Nanobody edits against an anti-sigma factor antagonist

A methionine on one of the target's helices offers a flexible, oily side chain to whatever binds beside it. The target is an anti-sigma factor antagonist from Chloroflexota, possibly one domain of the full protein, and the binder is a nanobody. All structures and changes in binding described here come from computation, not from experiment.

Target sequence: MIEVNVAQQGQVAVITVVGRVDSNTASEFDASLTGVIDKGTTQIVVDLSAVNYMSSAGLRVLVSALQKVQRVSGDVRLVQPTERVQEIIEMSGMDTIFQIFSTQVAATNSYTN

Starting binder: QVQLVESGGGLVQAGGSLRLSCAASGFTDSILSMAWYRQAPGKEREWVAAIHSNSDFIRYADSVKGRFTISRDNAKNTVYLQMNSLKPEDTAVYYCNVYVLDPRYGLEEYWGQGTQVTVSA

Predicted complex (target, then binder):
Amino acid sequence: MIEVNVAQQGQVAVITVVGRVDSNTASEFDASLTGVIDKGTTQIVVDLSAVNYMSSAGLRVLVSALQKVQRVSGDVRLVQPTERVQEIIEMSGMDTIFQIFSTQVAATNSYTN
Amino acid sequence: QVQLVESGGGLVQAGGSLRLSCAASGFTDSILSMAWYRQAPGKEREWVAAIHSNSDFIRYADSVKGRFTISRDNAKNTVYLQMNSLKPEDTAVYYCNVYVLDPRYGLEEYWGQGTQVTVSA
């Protein structure tokens, strides 16, 4: 199971994910991101600090969200991947298309700077 | 379509060298990363090395650092794995892996059929 919490901070949606993002849970993750985007939010922060595992299915969800918002000049920015998730991000090349921050504050402020 | 064809495997004595190739055809502008994995009999497939398509970013598994070198020939859209100082523990089927960013279909993952590497004592 995963837990997905959404907090709106001005024009930015901050999405905090807890647990494992794998083929069994990726659809819940996708539904949460899609729900935020469908309501018109284009500036997204995903906090990965409590994600202990990320499969290619989870990476697909992040990329799908990124592609949706980039069409309207939005972005998906990542916060504090765990050591394991950071390795997966680097090995797959996801670090070349996502901006990654150490704190939520840095990530949310990046949209104003 | 992206097609991945590995070659260069074979039988070699411990201490020897082999060079693996993975020729990718199809969408070169959409490839994000290319990587080598391996699977020994009775074990899970494990990551060996990765290289990003547009950067100098290169990473190796600890078990192969200093012995293996990954490189890419952009003109041929081919990734190489130079394997030196081979050990019997390196015996495995070696697989090429790519992640592709498709503007319509998103992130896609492709695997080659694999090439056998056997290192005799």

Numbering runs sequentially along each chain and follows no antibody scheme. The methionine is the target's M91, which initially lies against the binder's framework residue W47. The binder's CDR1 and CDR2 loops meet the target around E90 to T96, while CDR3 reaches the helical surface from S56 to Q67. Every edit is to the binder, and each candidate is built on the running best and compared with it.

The first candidate combines A50N in CDR2 with Y99D, L101R and L107M in CDR3. A50 grazes the target's M91, Y99 rests against its S56 and S92, and L101 against its I97. L107 covers the target's L59, R60, V63 and M94 and makes a backbone hydrogen bond to R60. Our model suggests that these edits severely hinder recognition of the target. No reliable pose emerges. Putting charges in place of packing side chains is a plausible cause, but no single edit can be blamed.

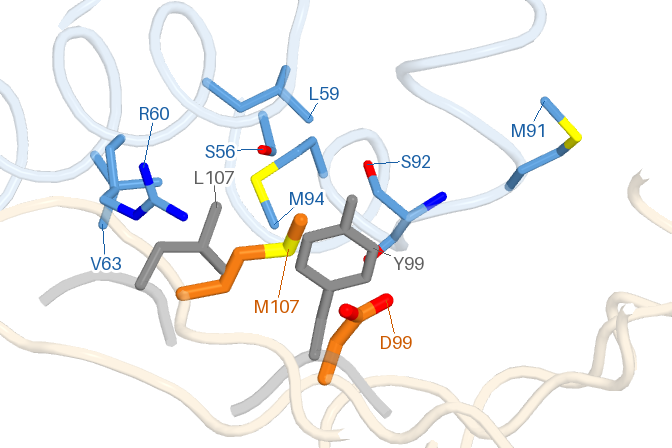
L107M and Y99D near the target's S56, L59, V63, S92 and M94, with old side chains gray, new ones orange and target residues blue. The close-ups each come from a single predicted structure, whose polar contacts are dashed; the text counts only contacts that most of the models share.

The next candidate pairs R59Q with L107M. The binder's R59, in CDR2, only brushes the target's E90, whereas L107 sits on the patch around V63. With both in place, the binder appears to underperform the running best by a wide margin, and the model cannot place it with confidence. Methionine may fit the patch less well than branched leucine, or the loss of a positive charge near E90 may matter.

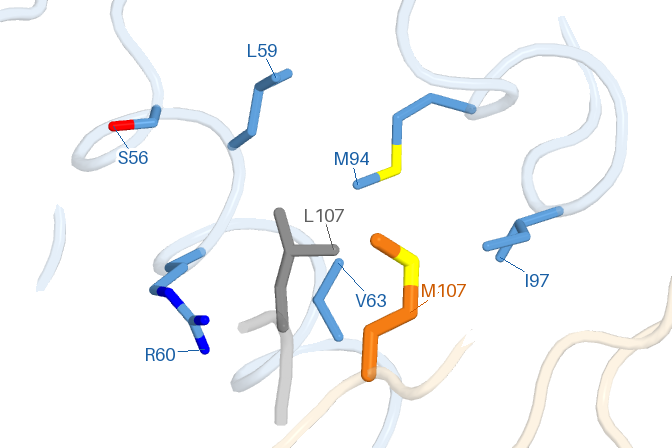
L107M beside the target's L59, R60, V63 and M94.

E109S shortens a CDR3 glutamate that lightly touches the target's S56. Predicted affinity, with the running best as reference, decreases sharply, and the binding position becomes uncertain. So faint a contact does not explain so large a loss.

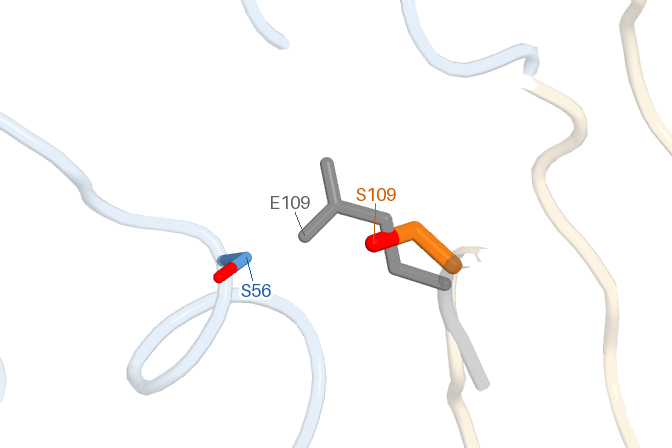
E109S beside the target's S56.

S33T, F57G, G106K and E109M come together. S33, in CDR1, lies against the target's S92 and hydrogen-bonds to its backbone, and F57, in CDR2, leans on the target's E90. G106 skims the target's V63 and Q67, as E109 does its S56. This variant is thought to leave the binder much less able to bind, with no dependable pose. Removing a ring or crowding a glycine position could each do harm, but the effects cannot be separated.

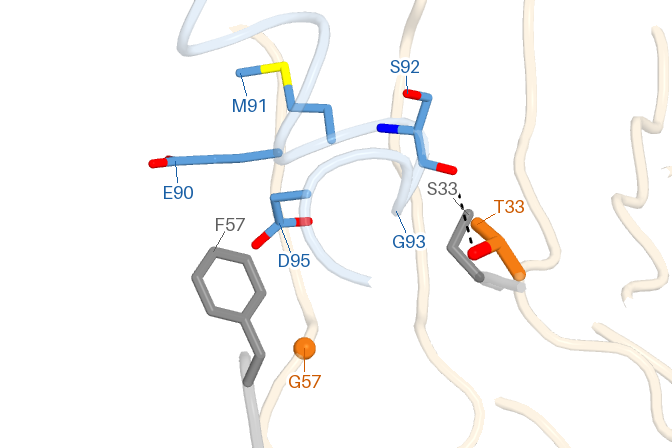
S33T and F57G near the target's E90, M91 and S92.

L32A and L101V shrink two leucines. L32, in CDR1, loosely borders the target's S92, G93, M94, T96 and I97, and L101 presses on I97. Due to these edits, the modelled interaction is undermined, and no clear pose is found. The shorter side chains may fail to reach the surface around I97.

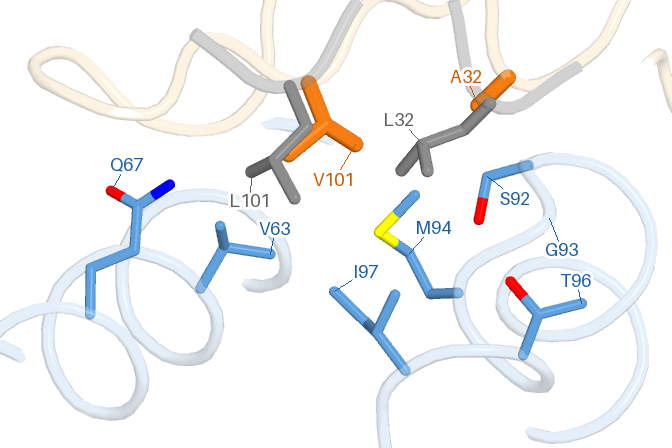
L32A and L101V near the target's G93, M94, T96 and I97.

Next come L32F, S33G, D102S and L107G. L32 and S33 flank the target's S92, the backbone of D102 in CDR3 hydrogen-bonds to the target's Q67, and L107 covers the patch around V63. According to the structural model, this set greatly decreases binding, leaving no trustworthy pose. Stripping away the L107 side chain is a natural suspect, though it is not tested alone.

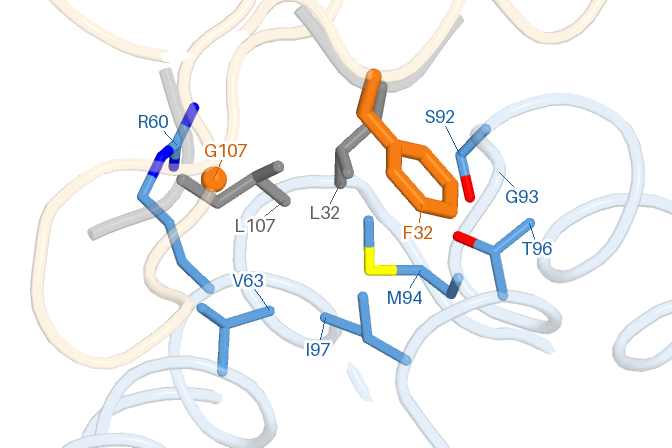
L107G and L32F near the target's R60, V63, G93 and M94.

E109T puts a short, branched side chain in place of the glutamate near the target's S56. Our model suggests that it hinders recognition of the target, and the pose is again unresolved. Since serine and threonine both fall short, glutamate's reach or charge may matter, perhaps by shaping CDR3.

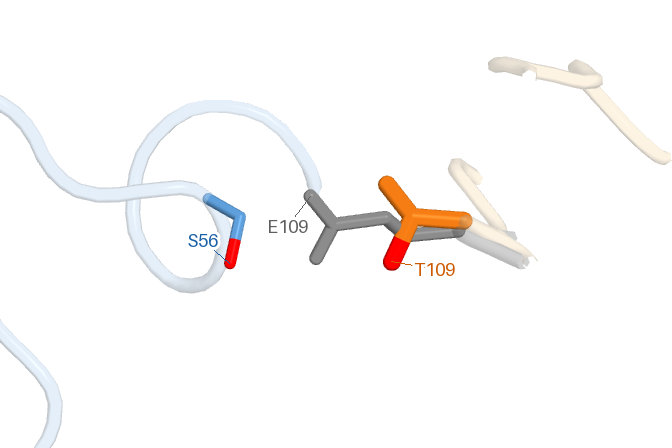
E109T beside the target's S56.

Y99K replaces the ring lying against the target's S56 and S92 with a flexible, charged chain. With it in place, the binder appears to fall far behind the running best, and no convincing complex forms in the model. Lysine lacks a flat packing face, and its charge is probably costly to bury between neutral residues.

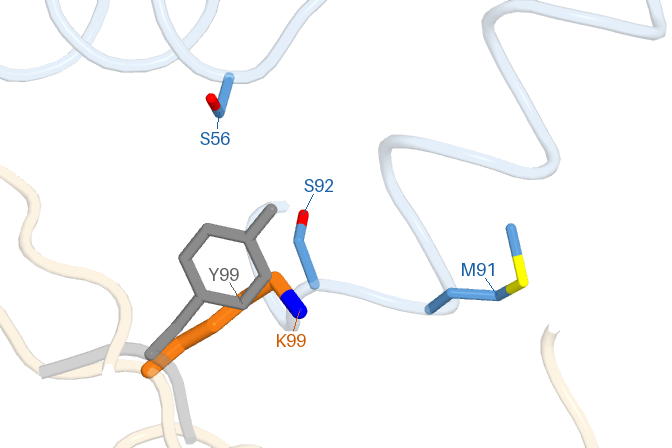
Y99K near the target's S56, M91 and S92.

S33T now appears alone, adding a methyl group to the serine that touches the target's S92 and bonds to its backbone. Predicted affinity increases relative to the running best. T33 hydrogen-bonds to the backbone of the target's M91 instead and nestles against both M91 and S92. Threonine seems to suit this spot by keeping a hydroxyl while adding a little nonpolar surface. S33T is carried forward, a reminder that an edit in a losing combination can help by itself.

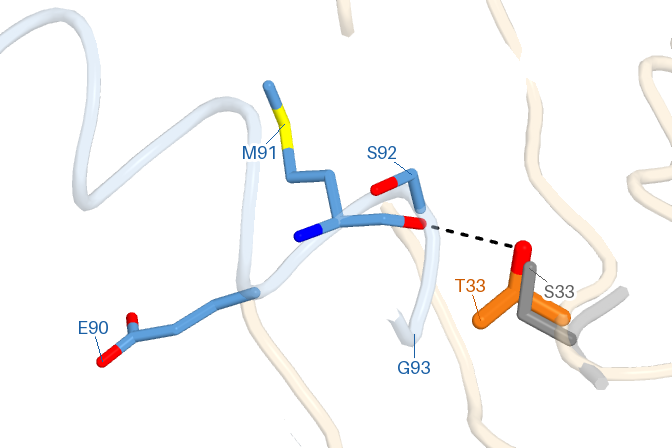
S33T beside the target's M91 and S92.

R59K and L101K place lysines where the binder grazes the target's E90 and rests on its I97, respectively. The variant is thought to be far less able to bind, and its placement is uncertain. R59K preserves charge, so a charged group facing the oily I97 is the likelier problem, although the pair does not prove it.

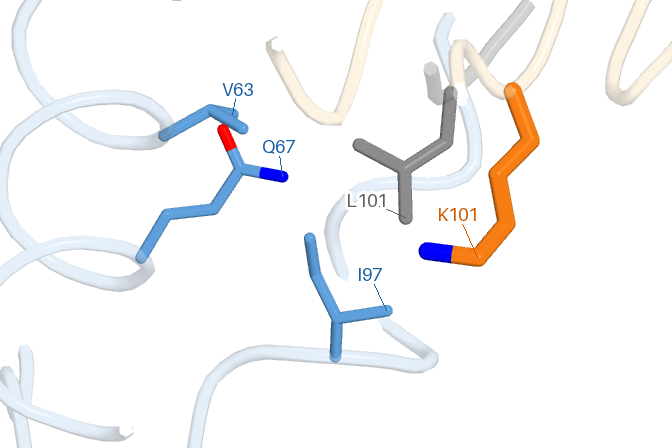
L101K near the target's V63, Q67 and I97.

F57W enlarges the ring that leans on the target's E90. The predicted interaction is essentially undisturbed. W57 reaches the target's M91 as well as E90, but the binder's Y99 loses its packing against the target's S56. The gain and loss may cancel, and the running best stays.

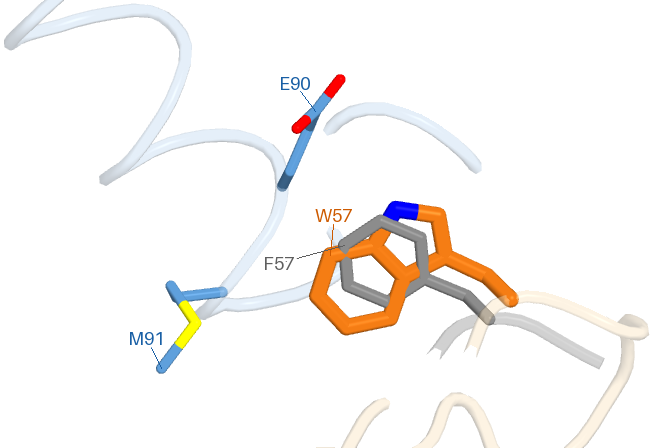
F57W beside the target's E90 and M91.

F57W returns with E108G, changing both the ring on the target's E90 and a CDR3 glutamate that has no persistent target contact. According to the structural model, the pair leaves binding about the same. W57 again spans E90 and M91, G108 makes no lasting contact, and Y99 trades packing on the target's S56 for a hydrogen bond to it. The glutamate seems dispensable here, but neither edit is kept.

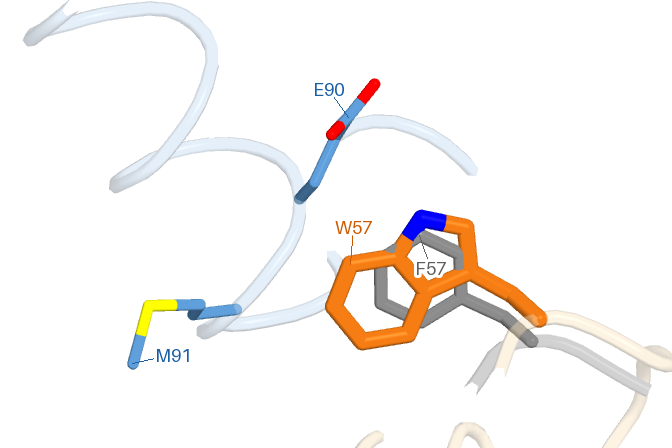
F57W against the target's E90 and M91.

T33H puts a ring where threonine fits against the target's M91 and S92 and bonds to the M91 backbone. Our model suggests that this strongly hinders recognition, with no credible pose. Histidine can form hydrogen bonds, but it is probably too bulky this close to the target's main chain.

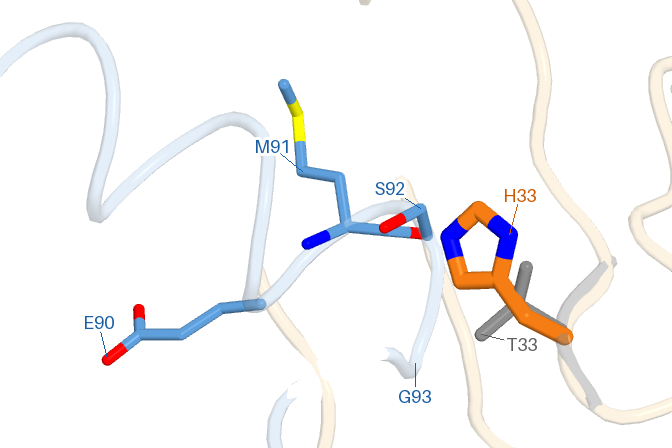
T33H near the target's E90, M91, S92 and G93.

Y99G removes the side chain that, in the running best, contacts the target's S56, L59 and S92. With glycine there, the binder appears to trail the running best badly and finds no settled position. The edit probably leaves a gap and loosens CDR3. Together with the lysine result, it points to a need for the ring.

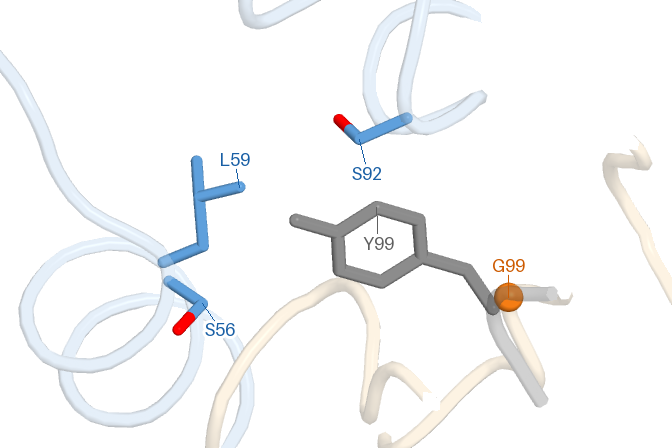
Y99G near the target's S56, L59 and S92.

S53I and Y99F are tried together. S53, in CDR2, has no lasting target contact, while Y99 lies against the target's S56, L59 and S92. Computed affinity increases over the running best. F99 keeps the same neighbours, and I53 still makes no steady contact. Dropping the hydroxyl may make the ring easier to bury, or isoleucine may influence the shape of CDR2, and the contacts cannot decide between them. Both edits are carried forward.

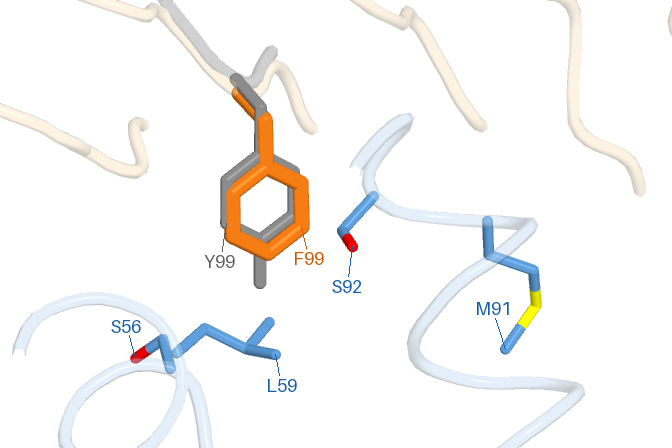
Y99F among the target's S56, L59, M91 and S92.

L32Y and T33S alter neighbours in CDR1. L32 skirts the target's S92, G93, M94 and T96, while T33 touches its S92 and bonds to the backbone of its M91. This variant is thought to leave the binder much less able to bind, without a reliable pose. It gives up the helpful methyl group at position 33, and tyrosine may also be too large beside the target's G93 loop.

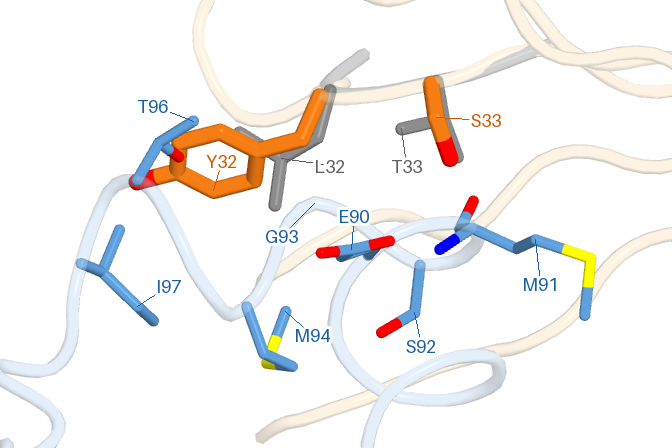
L32Y and T33S near the target's M91, S92, G93 and T96.

H52K replaces a CDR2 histidine that hydrogen-bonds to the backbone of the target's E90 and rests on its G93. Due to this edit, the predicted interaction is heavily undermined. K52 forms a salt bridge with the target's D95 and lies along its T96, while the binder's L32 settles onto G93. In this setting, the salt bridge apparently fails to repay the loss of histidine's contacts, and the edit is not kept.

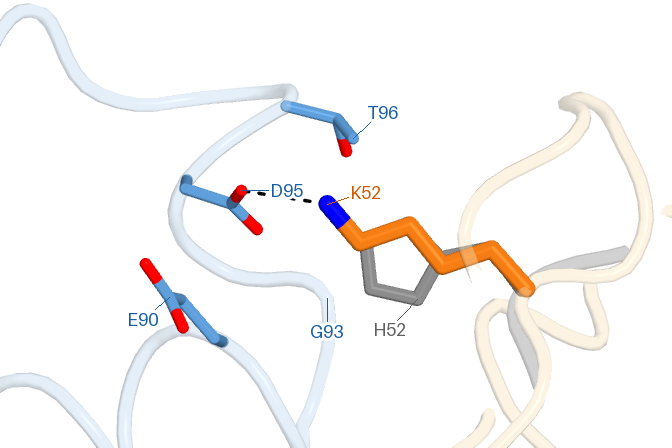
H52K near the target's E90, G93, D95 and T96.

F57W is tested on the current running best, where F57 still leans on the target's E90. According to the structural model, binding is about unchanged. W57 adds the target's M91 and the binder's L32 gains G93, but A50 slips off M91, and F99 off the target's S56 and L59. The larger ring again seems to redistribute contact, and the running best stands.

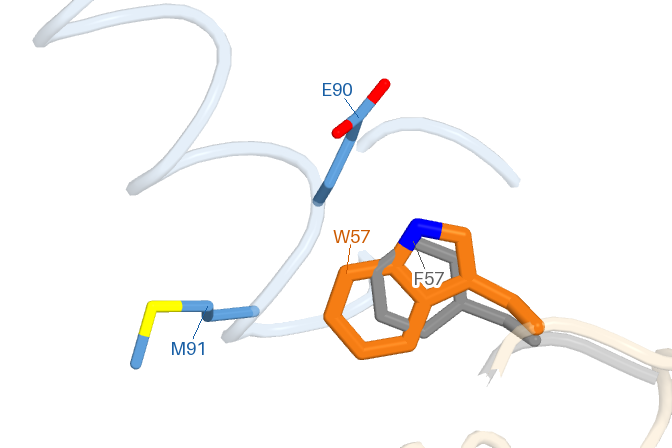
F57W next to the target's E90 and M91.

Another candidate combines H52K, F57W, D102Y and E108G. H52 touches the target's G93 and bonds to its E90 backbone, and F57 leans on E90. The D102 backbone bonds to the target's Q67, and E108 now grazes its R60. Our model suggests that the combination enhances recognition, so it becomes the running best. K52 pairs with the target's D95 and lies on T96, W57 covers E90 and M91, Y102 keeps the bond to Q67, and G108 has no steady contact. The binder's L32 gains the target's G93, and the backbones of P103 and G106 also bond to Q67. A reseated CDR3 may explain the gain, but no edit earns individual credit. H52K hurts alone, F57W is neutral with or without E108G, and D102Y is never isolated.

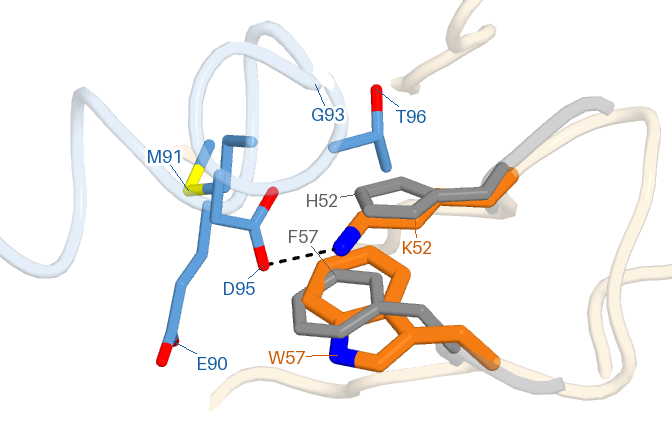
H52K and F57W near the target's E90, M91, D95 and T96.

This candidate is the best overall, carrying S33T, H52K, S53I, F57W, Y99F, D102Y and E108G. It is predicted to bind far better than the start, with moderate confidence in the modelled interface.

Final binder: QVQLVESGGGLVQAGGSLRLSCAASGFTDSILTMAWYRQAPGKEREWVAAIKINSDWIRYADSVKGRFTISRDNAKNTVYLQMNSLKPEDTAVYYCNVFVLYPRYGLGEYWGQGTQVTVSA

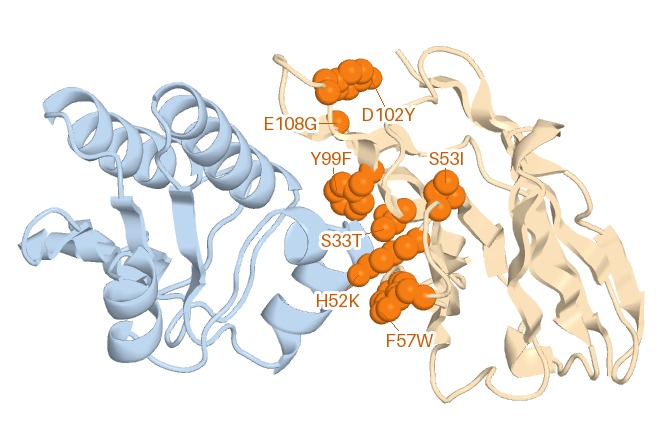
The final complex, with the target pale blue, the binder pale orange and side chains that differ from the start as orange spheres.

For this target, the predictions favor surrounding its M91 with the binder's aromatic Y37, W47 and W57, though phenylalanine at 57 does about as well in single comparisons. A small threonine at binder position 33 suits the backbone of M91. Position 99 wants an aromatic ring against the target's S56, L59 and S92. Leucines at 32, 101 and 107 meet the target's G93, I97 and the patch around V63, respectively, and seem worth keeping, although they are only changed in combinations. The polar anchors are E109 at the target's S56, the CDR3 backbone at its Q67, and K52 at its D95, with that lysine favored only alongside its companion edits.

The predictions argue against bulk at 33, lysine or glycine at 99, short replacements for E109 and, less directly, charge at 101. They favor a close fit and give little reason to trust a new salt bridge or a larger ring on its own.